Engineer: The target is a DUF4158 domain-containing protein from Gammaproteobacteria: MPIDFLTEEQKQNYGRYAAEPNEVQLSRYFILDENDLIFIAQRRGDQNRLGIALQLTSVRFLGAFLPDLALVPHNVQTFVATQLSISRTDILAEYAKREPTRWEHYAQIKKYGTVANSRW

The starting binder is a nanobody: EVQLVESGGGVVQPGGSLRLSCAASGFNTLLYKMYWYRQAAGIERELIASIIGNGATKYVDSVKGRFTISRDNSENTMYLQMNSLRAEDTGLYYCAATSLLNGDLTIDYWGQGTLVTVSS

Predicted structure:
């Protein structure tokens, strides 16, 4: 993706979290809408639901998928998990054990079209 | 100082409508999961509706299709539109809020309640 087409946050963070997002950034990029929740609910198990939700919101914020969700700051993990009514973020270790699941979620997010249509 | 203040309760005939308001001060409701609870005499409070961020909503089955939760960002206020009211909807209605950064889903703030009476 050419850097000239990235949002200001994507230019600063591209592919990684440089710092914990602040409250303005959380409200702009990490709030799940009803369509997002319907999409996420199609995954089975809380580890898969939290994992795909973190990838979805991280793509919106960073412009790229993360190879390892352990790189997501704790405040983001909590912010997204709470919206899903998931009280444990330690379940992400179970998500990370399944590389094919990550590739499936990457494809599912692309099909959902959020990167192309977000902030739009 | 954080406050949640409910208003709009009153006496209404079966089949009638009311609109409840929950005015929030001291925090940004966009960063919170917001709830309506109700309590009939002699019964524990029950969750009836919730809203996150810009509009993902949930309802218990007994109110689905009759009640609509919404929010107004410019007034930092949540609403409950109640239509087709029934005698069993009588009770004290509370708003509540949980920070989306709160990993245990504990209610951070409660309002004082507004009374709804559906007269037979």
């Amino acid at each position: 993706m050419p850097i000239d087409f990235l949002t200001e946050e994507q230019k600063q963070n591209y592919g990684r979290y440089a710092a914990e997002p602040n409250e303005v950034q959380l409200s702009r990029y990490f709030i799940l809408d009803e369509n997002d929740l319907i999409f996420i609910a199609q995954r089975r198990g809380d580890q898969n639901r939290l994992g795909i939700a973190l990838q979805l919101t991280s793509v919106r914020f960073l412009g790229a998928f993360l190879p390892d969700l352990a790189l997501v700051p704790h405040n983001v993990q909590t912010f997204v998990a709470t919206q899903l009514s998931i009280s444990r973020t330690d379940i992400l270790a179970e998500y990370a054990k399944r590389e094919p699941t990550r590739w499936e979620h990457y494809a599912q997010i692309k099909k959902y079209g959020t990167v192309a249509n977000s902030r739009w | 100082e954080v406050q949640l203040v409910e208003s709009g309760g009153g006496v209404v005939q079966p089949g009638g409508s009311l609109r409840l308001s929950c005015a929030a001060s001291g925090f940004n409701t966009l960063l919170y999961k917001m709830y309506w609870y109700r309590q009939a005499a002699g019964i524990e409070r029950e969750l009836i509706a919730s809203i996150i961020g810009n509009g993902a909503t949930k309802y218990v089955d007994s109110v689905k299709g009759r009640f609509t939760i919404s929010r107004d960002n410019s007034e930092n206020t949540m609403y409950l539109q109640m239509n087709s009211l029934r005698a069993e909807d009588t009770g004290l209605y509370y708003c509540a809020a949980t920070s989306l950064l709160n990993g245990d889903l504990t209610i951070d703030y409660w309002g004082q309640g507004t009374l709804v009476t559906v007269s037979s």

How does it sit?

Analyst: Every structure and outcome here reflects a computed picture of the interface, and none is a laboratory measurement. Numbering is sequential along each chain, with no antibody scheme.

In the binder's CDR1, Leu30 rests on target Ser27 and Ile31, and Leu31 on target Glu23, Ser27 and Phe79. In CDR2, Ile52 meets target Gln83, and Ala56 meets target Glu34 and Leu37. In CDR3, Leu100 covers target Phe79 and Gln83, Leu101 target Asn75 and Phe79, and Leu105 target Thr82. That threonine also forms backbone hydrogen bonds with binder Leu100 and Asn102. This design is our initial reference.

Engineer: Binder Asn54, in CDR2, grazes target Ile31. What does p.Asn54Gly do?

Analyst: It is predicted to improve binding, and this design becomes the reference. Gly54 makes a backbone-to-backbone hydrogen bond with target Leu32. Binder Leu100 gains packing against target Thr82, while binder Leu101 and Leu105 ease away from target Asn75 and Thr82, respectively. Replacing asparagine may relieve an awkward polar fit beside the target loop.

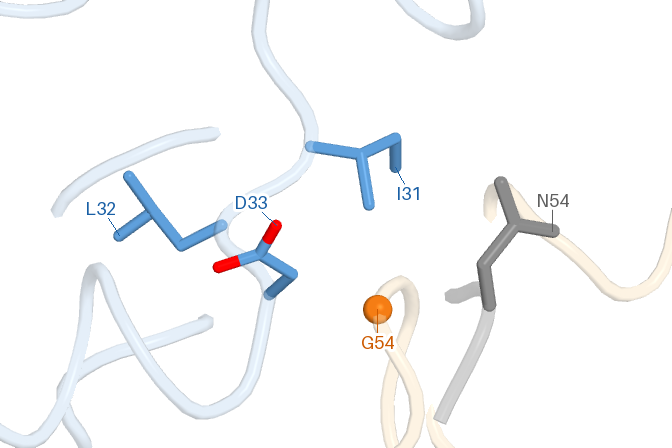
The p.Asn54Gly site, with the old residue in gray, the new in orange, and target Ile31, Leu32 and Asp33 in blue. Here and below, any dashes link polar atoms that lie close in one sampled model; only those that persist from model to model count as bonds in the text.

Engineer: Binder Leu100 now lies against target Phe79, Thr82 and Gln83. What about p.Leu100Gln?

Analyst: Computed binding goes down sharply, and no reliable pose emerges. A polar amide is probably a poor substitute for leucine against the aromatic ring on this helix.

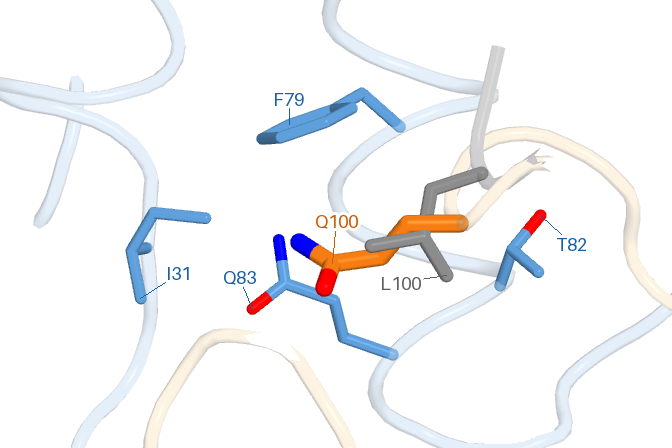
The p.Leu100Gln variant laid onto the earlier pose, with target Ile31, Phe79, Thr82 and Gln83.

Engineer: And p.Lys58Ser in CDR2, where the lysine just brushes target Ser85?

Analyst: Predicted binding is about the same, so the reference keeps lysine. Serine finds no lasting contact, suggesting that this position contributes little.

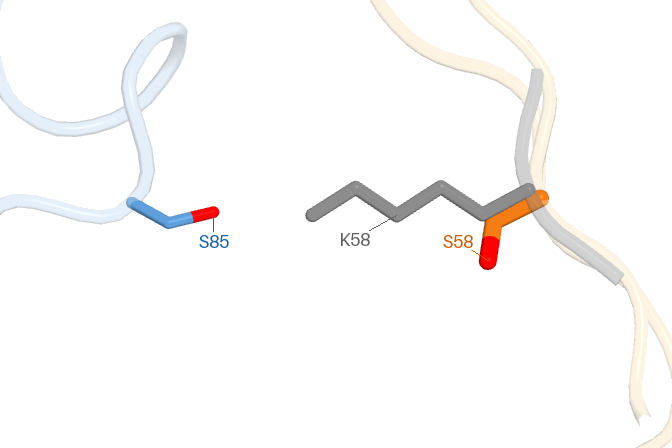
The p.Lys58Ser site with target Ser85.

Engineer: Binder Leu101 leans on target Phe79. How does p.Leu101Val fare?

Analyst: That design is predicted to bind worse. Its placement is uncertain, but the shorter valine may not reach the ring as well.

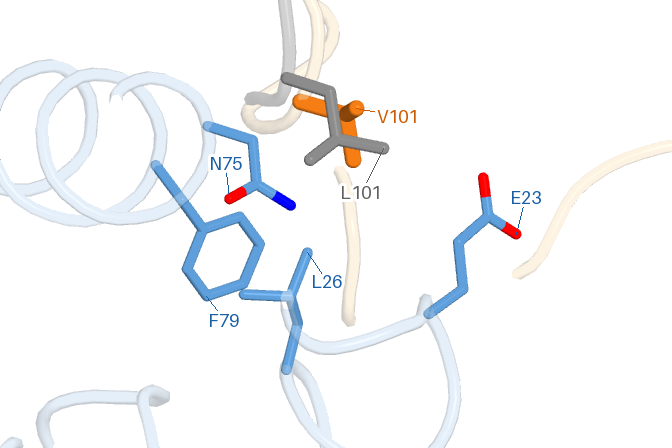
The p.Leu101Val site with target Glu23, Leu26, Asn75 and Phe79.

Engineer: Binder Gly54 has its backbone bond to target Leu32. What happens with p.Gly54Val?

Analyst: Computed binding holds roughly level, and glycine stays. Valine loses the bond and only skims target Asp33, so that bond seems dispensable.

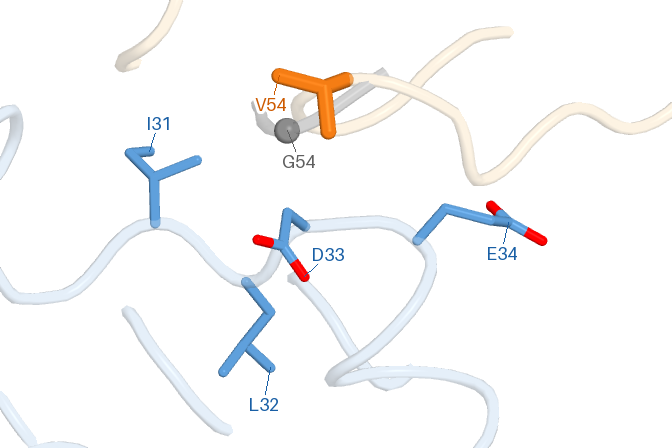
The p.Gly54Val site with target Ile31, Leu32, Asp33 and Glu34.

Engineer: In CDR3, Leu105 is only just in touch with target Thr82. What of p.Leu105Phe?

Analyst: Expected affinity hardly changes, so leucine remains. The ring spreads over target Thr82, Ser85, Ile86 and Ser87, and the contacts don't explain why that brings no gain.

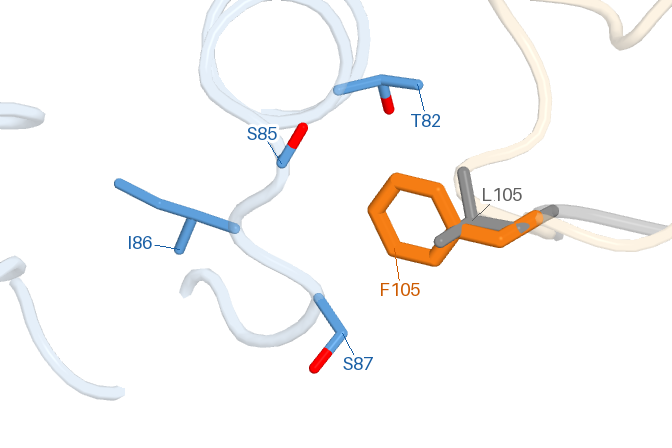
The p.Leu105Phe site with target Thr82, Ser85, Ile86 and Ser87.

Engineer: What does p.Leu100Val do in place of the leucine on target Phe79, Thr82 and Gln83?

Analyst: It is expected to reduce affinity greatly, and the binder has no dependable pose. Valine is hydrophobic too, so leucine's reach and shape probably matter.

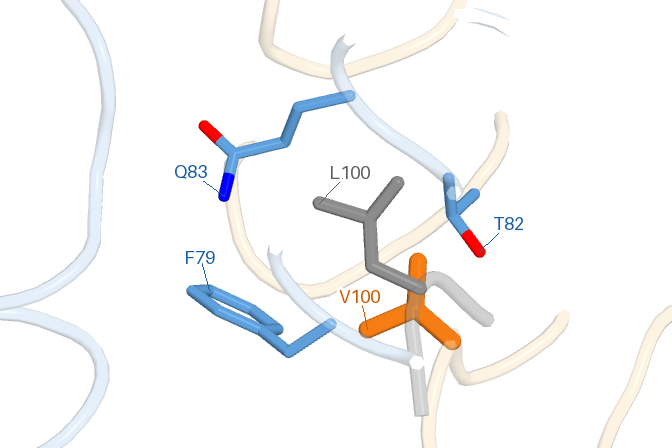
The p.Leu100Val site with target Phe79, Thr82 and Gln83.

Engineer: Gly103, in CDR3, makes faint contact with target Thr78 and Thr82. How about p.Gly103Leu?

Analyst: This design is predicted to bind better and takes over as the reference. Leucine settles against target Thr78, Ser87 and Thr89, likely covering surface that glycine leaves open. Even these polar residues offer carbon atoms for packing.

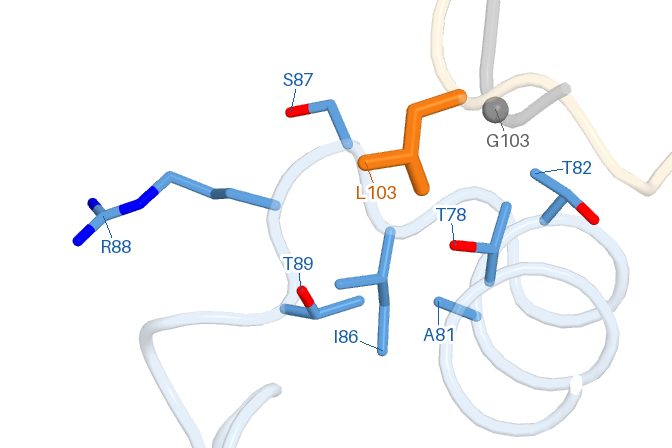
The p.Gly103Leu site with target residues including Thr78, Thr82, Ser87 and Thr89.

Engineer: Binder Ile52 sits against target Gln83. What follows from p.Ile52Asn?

Analyst: It is predicted to impair binding severely. Asparagine only grazes target Leu32, Leu37 and Gln83, and binder Gly54 loses its bond to target Leu32. A polar group probably suits this leucine-lined spot poorly.

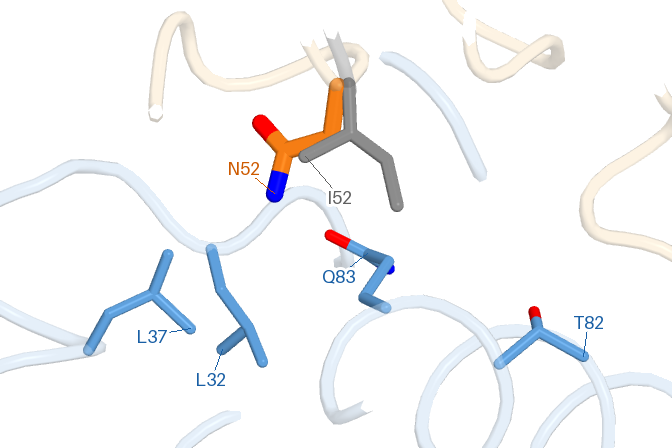
The p.Ile52Asn site with target Leu32, Leu37, Thr82 and Gln83.

Engineer: And p.Gly54Tyr, replacing the glycine bonded to target Leu32?

Analyst: Predicted binding is essentially unchanged, and the reference retains glycine. Tyrosine trades the bond for packing against target Ile31. Since valine is tolerated too, the earlier gain may owe more to removing asparagine than to anything unique about glycine.

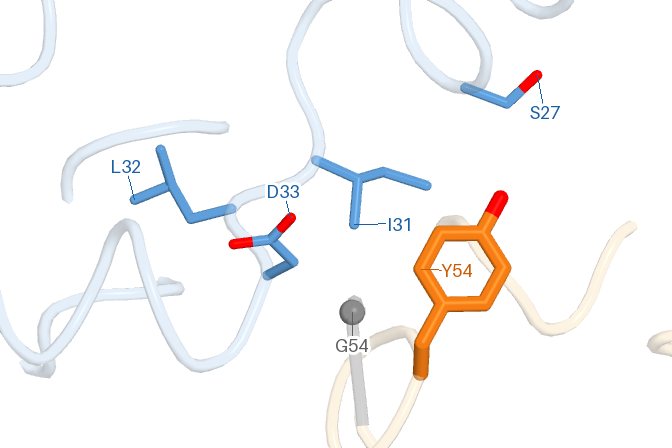
The p.Gly54Tyr site with target Ser27, Ile31, Leu32 and Asp33.

Engineer: In this reference, binder Leu101 contacts target Leu26, Asn75 and Phe79. What about p.Leu101Trp?

Analyst: The mutation is computed to be highly unfavorable. Tryptophan keeps target Leu26 and Phe79 but loses Asn75. Its bulk may fit badly between the helices, though the contacts alone don't explain so large a drop.

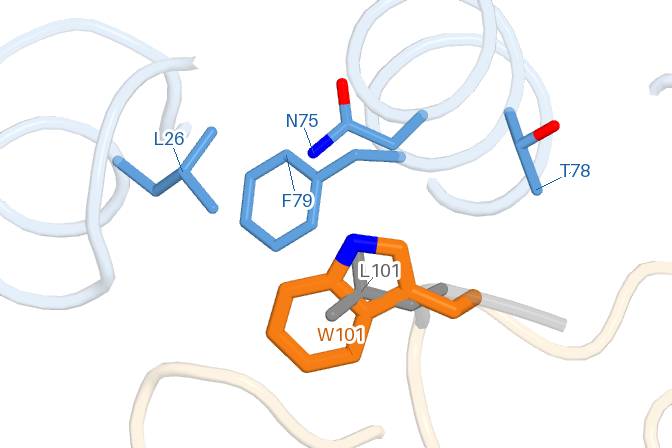
The p.Leu101Trp site with target Leu26, Asn75, Thr78 and Phe79.

Engineer: Gly53, in CDR2, lightly touches target Ile31. How does p.Gly53Asp compare?

Analyst: Computed binding goes down. Aspartate still only brushes that isoleucine, and the bond between binder Gly54 and target Leu32 disappears. Negative charge may be unwelcome by a target stretch that is both hydrophobic and acidic.

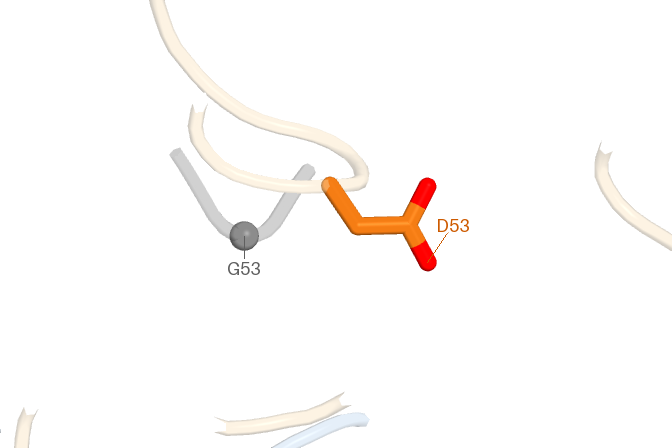
The p.Gly53Asp site, with the old binder laid onto the new pose and no target residue close enough to draw.

Engineer: Binder Leu105 currently rests on target Thr82. What does p.Leu105Ile change?

Analyst: The design is predicted to bind about equally well, and the reference stands. Isoleucine holds no steady contact, so packing here appears optional.

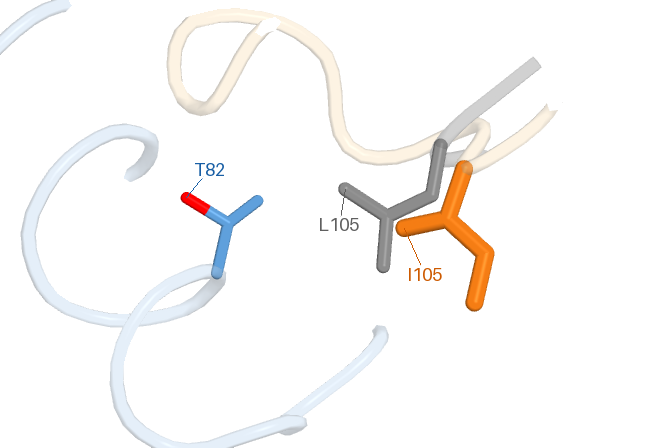
The p.Leu105Ile site with target Thr82.

Engineer: And p.Leu101Ile, at the leucine touching target Leu26, Asn75 and Phe79?

Analyst: It is predicted to bind far worse, with no trustworthy pose. Isoleucine matches leucine in size but, like valine, branches next to the backbone. Together with tryptophan, these results suggest a need for leucine's particular shape.

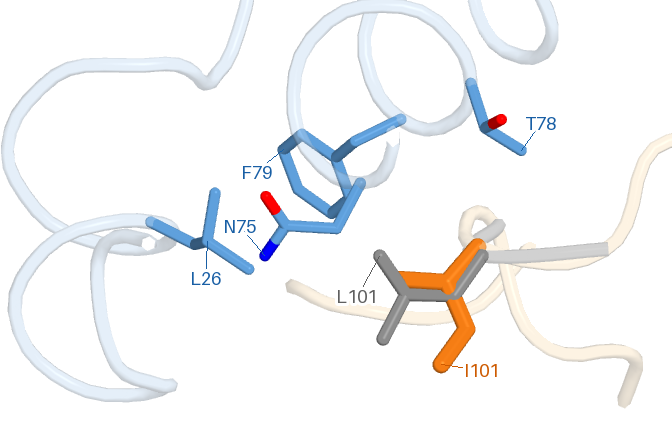
The p.Leu101Ile site with target Leu26, Asn75, Thr78 and Phe79.

Engineer: Binder Leu31, in CDR1, lies across target Glu23, Ser27 and Phe79. What comes of p.Leu31His?

Analyst: The mutation is expected to reduce affinity substantially. Histidine still meets target Glu23 and Phe79 and forms a hydrogen bond to Ser27. That bond probably cannot repay the cost of burying a more polar side chain.

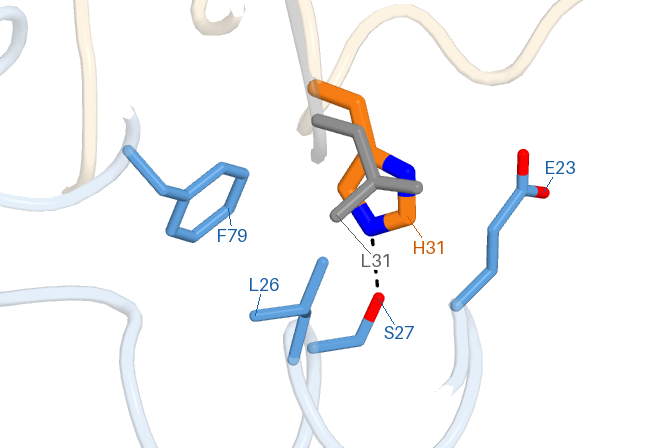
The p.Leu31His site with target Glu23, Leu26, Ser27 and Phe79.

Engineer: What about p.Gly53Glu, where the glycine skims target Ile31?

Analyst: It is computed to be unfavorable. Glutamate makes only the same faint contact. Binder Ile52 shifts from target Gln83 to Ile31, and binder Gly54 loses its bond to target Leu32. As with aspartate, adding charge without useful packing is a plausible cause.

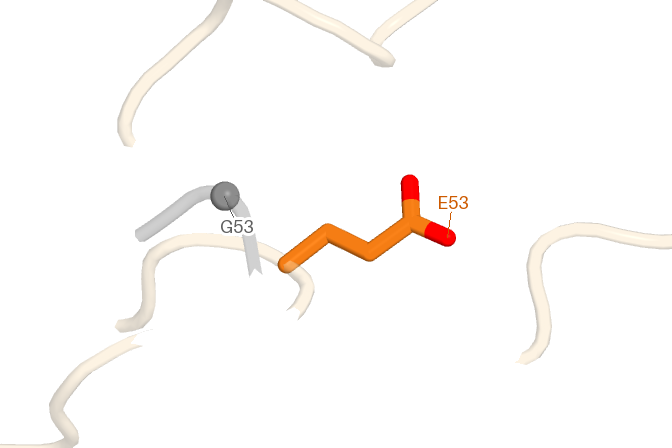
The p.Gly53Glu site, with the old binder laid onto the new pose and no target residue near enough to show.

Engineer: Binder Leu100 presses on target Phe79 and Thr82, with a backbone hydrogen bond to the latter. How does p.Leu100Asp do?

Analyst: Computed binding goes down steeply, and the pose is unresolved. Burying a short, charged side chain against phenylalanine would likely be costly.

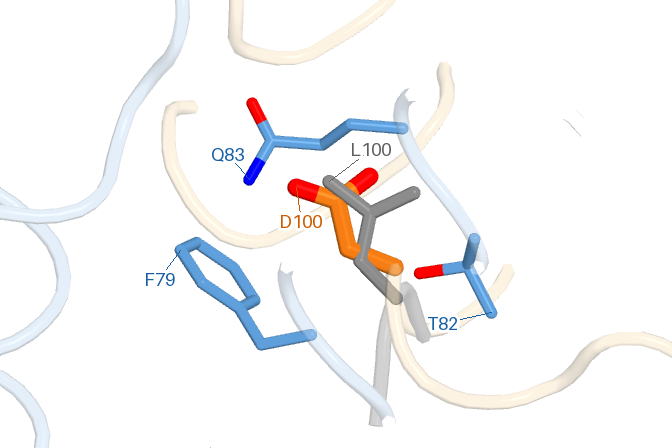
The p.Leu100Asp variant laid onto the earlier pose, with target Phe79, Thr82 and Gln83.

Engineer: And p.Leu100Thr, starting from those same contacts?

Analyst: It is predicted to impair binding heavily, again without a reliable placement. Threonine is both short and polar, so it probably combines the drawbacks of valine and glutamine.

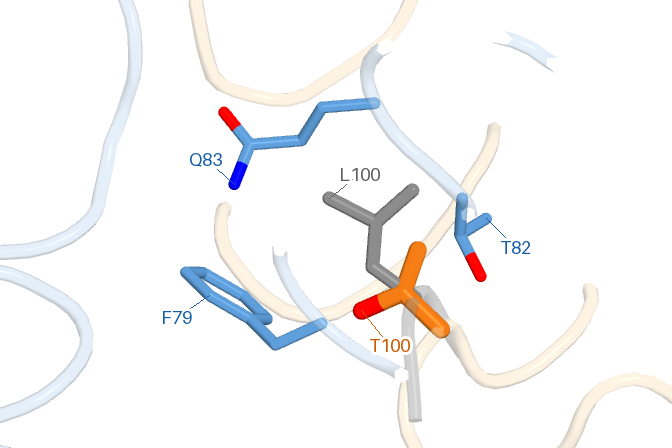
The p.Leu100Thr site with target Phe79, Thr82 and Gln83.

Engineer: What does p.Gly53Pro do, given the glycine's light contact with target Ile31?

Analyst: It is expected to enhance affinity greatly, and the design becomes the reference. Proline nestles against target Ile31, although binder Ile52 loses its packing on target Gln83 and binder Gly54 its bond to target Leu32. The ring probably supplies a nonpolar contact while stiffening CDR2. Both acidic variants lose that bond too, so its loss alone is unlikely to explain their outcomes.

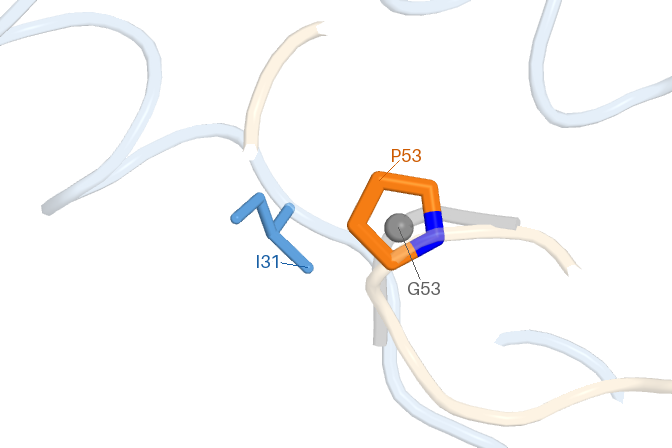
The p.Gly53Pro site with target Ile31.

Engineer: Which design ranks highest overall?

Analyst: The one carrying p.Gly53Pro, p.Asn54Gly and p.Gly103Leu. It is predicted to bind far better than the start, with a confidently modelled interface.

Its sequence is: EVQLVESGGGVVQPGGSLRLSCAASGFNTLLYKMYWYRQAAGIERELIASIIPGGATKYVDSVKGRFTISRDNSENTMYLQMNSLRAEDTGLYYCAATSLLNLDLTIDYWGQGTLVTVSS

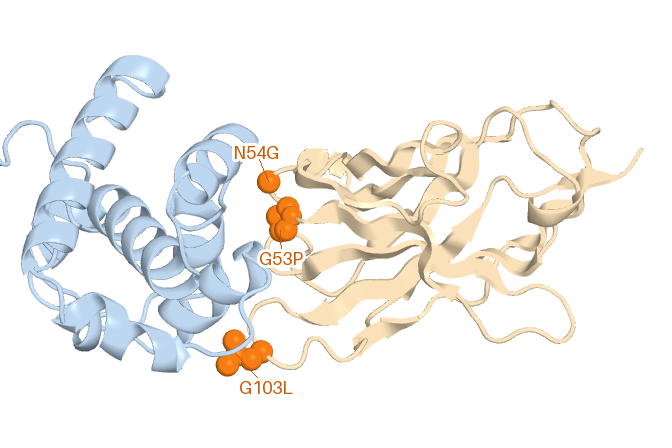
The whole final complex, with the target pale blue, the binder pale orange, and side chains that differ from the start as orange spheres.

Engineer: So what does this target want from a binder?

Analyst: The predictions favor closely fitted, nonpolar side chains around target Phe79, supplied by binder Leu31, Leu100 and Leu101. Binder Leu100 also packs against and hydrogen bonds to target Thr82. Around that core, they favor leucine at binder position 103, reaching target Thr78 and Ser87, and proline at 53, against target Ile31. Binder Leu30 shares that isoleucine, though no mutation tests its importance.

At binder position 52, isoleucine is preferred to asparagine, at least before proline is introduced. Position 54 accepts glycine, valine or tyrosine, and 58 and 105 tolerate the replacements tried.

The predictions argue against histidine at binder position 31, acidic residues at 53, asparagine at 54, polar or shorter side chains at 100, and beta-branched or very bulky ones at 101. Around target Phe79, shape appears to matter as well as hydrophobicity.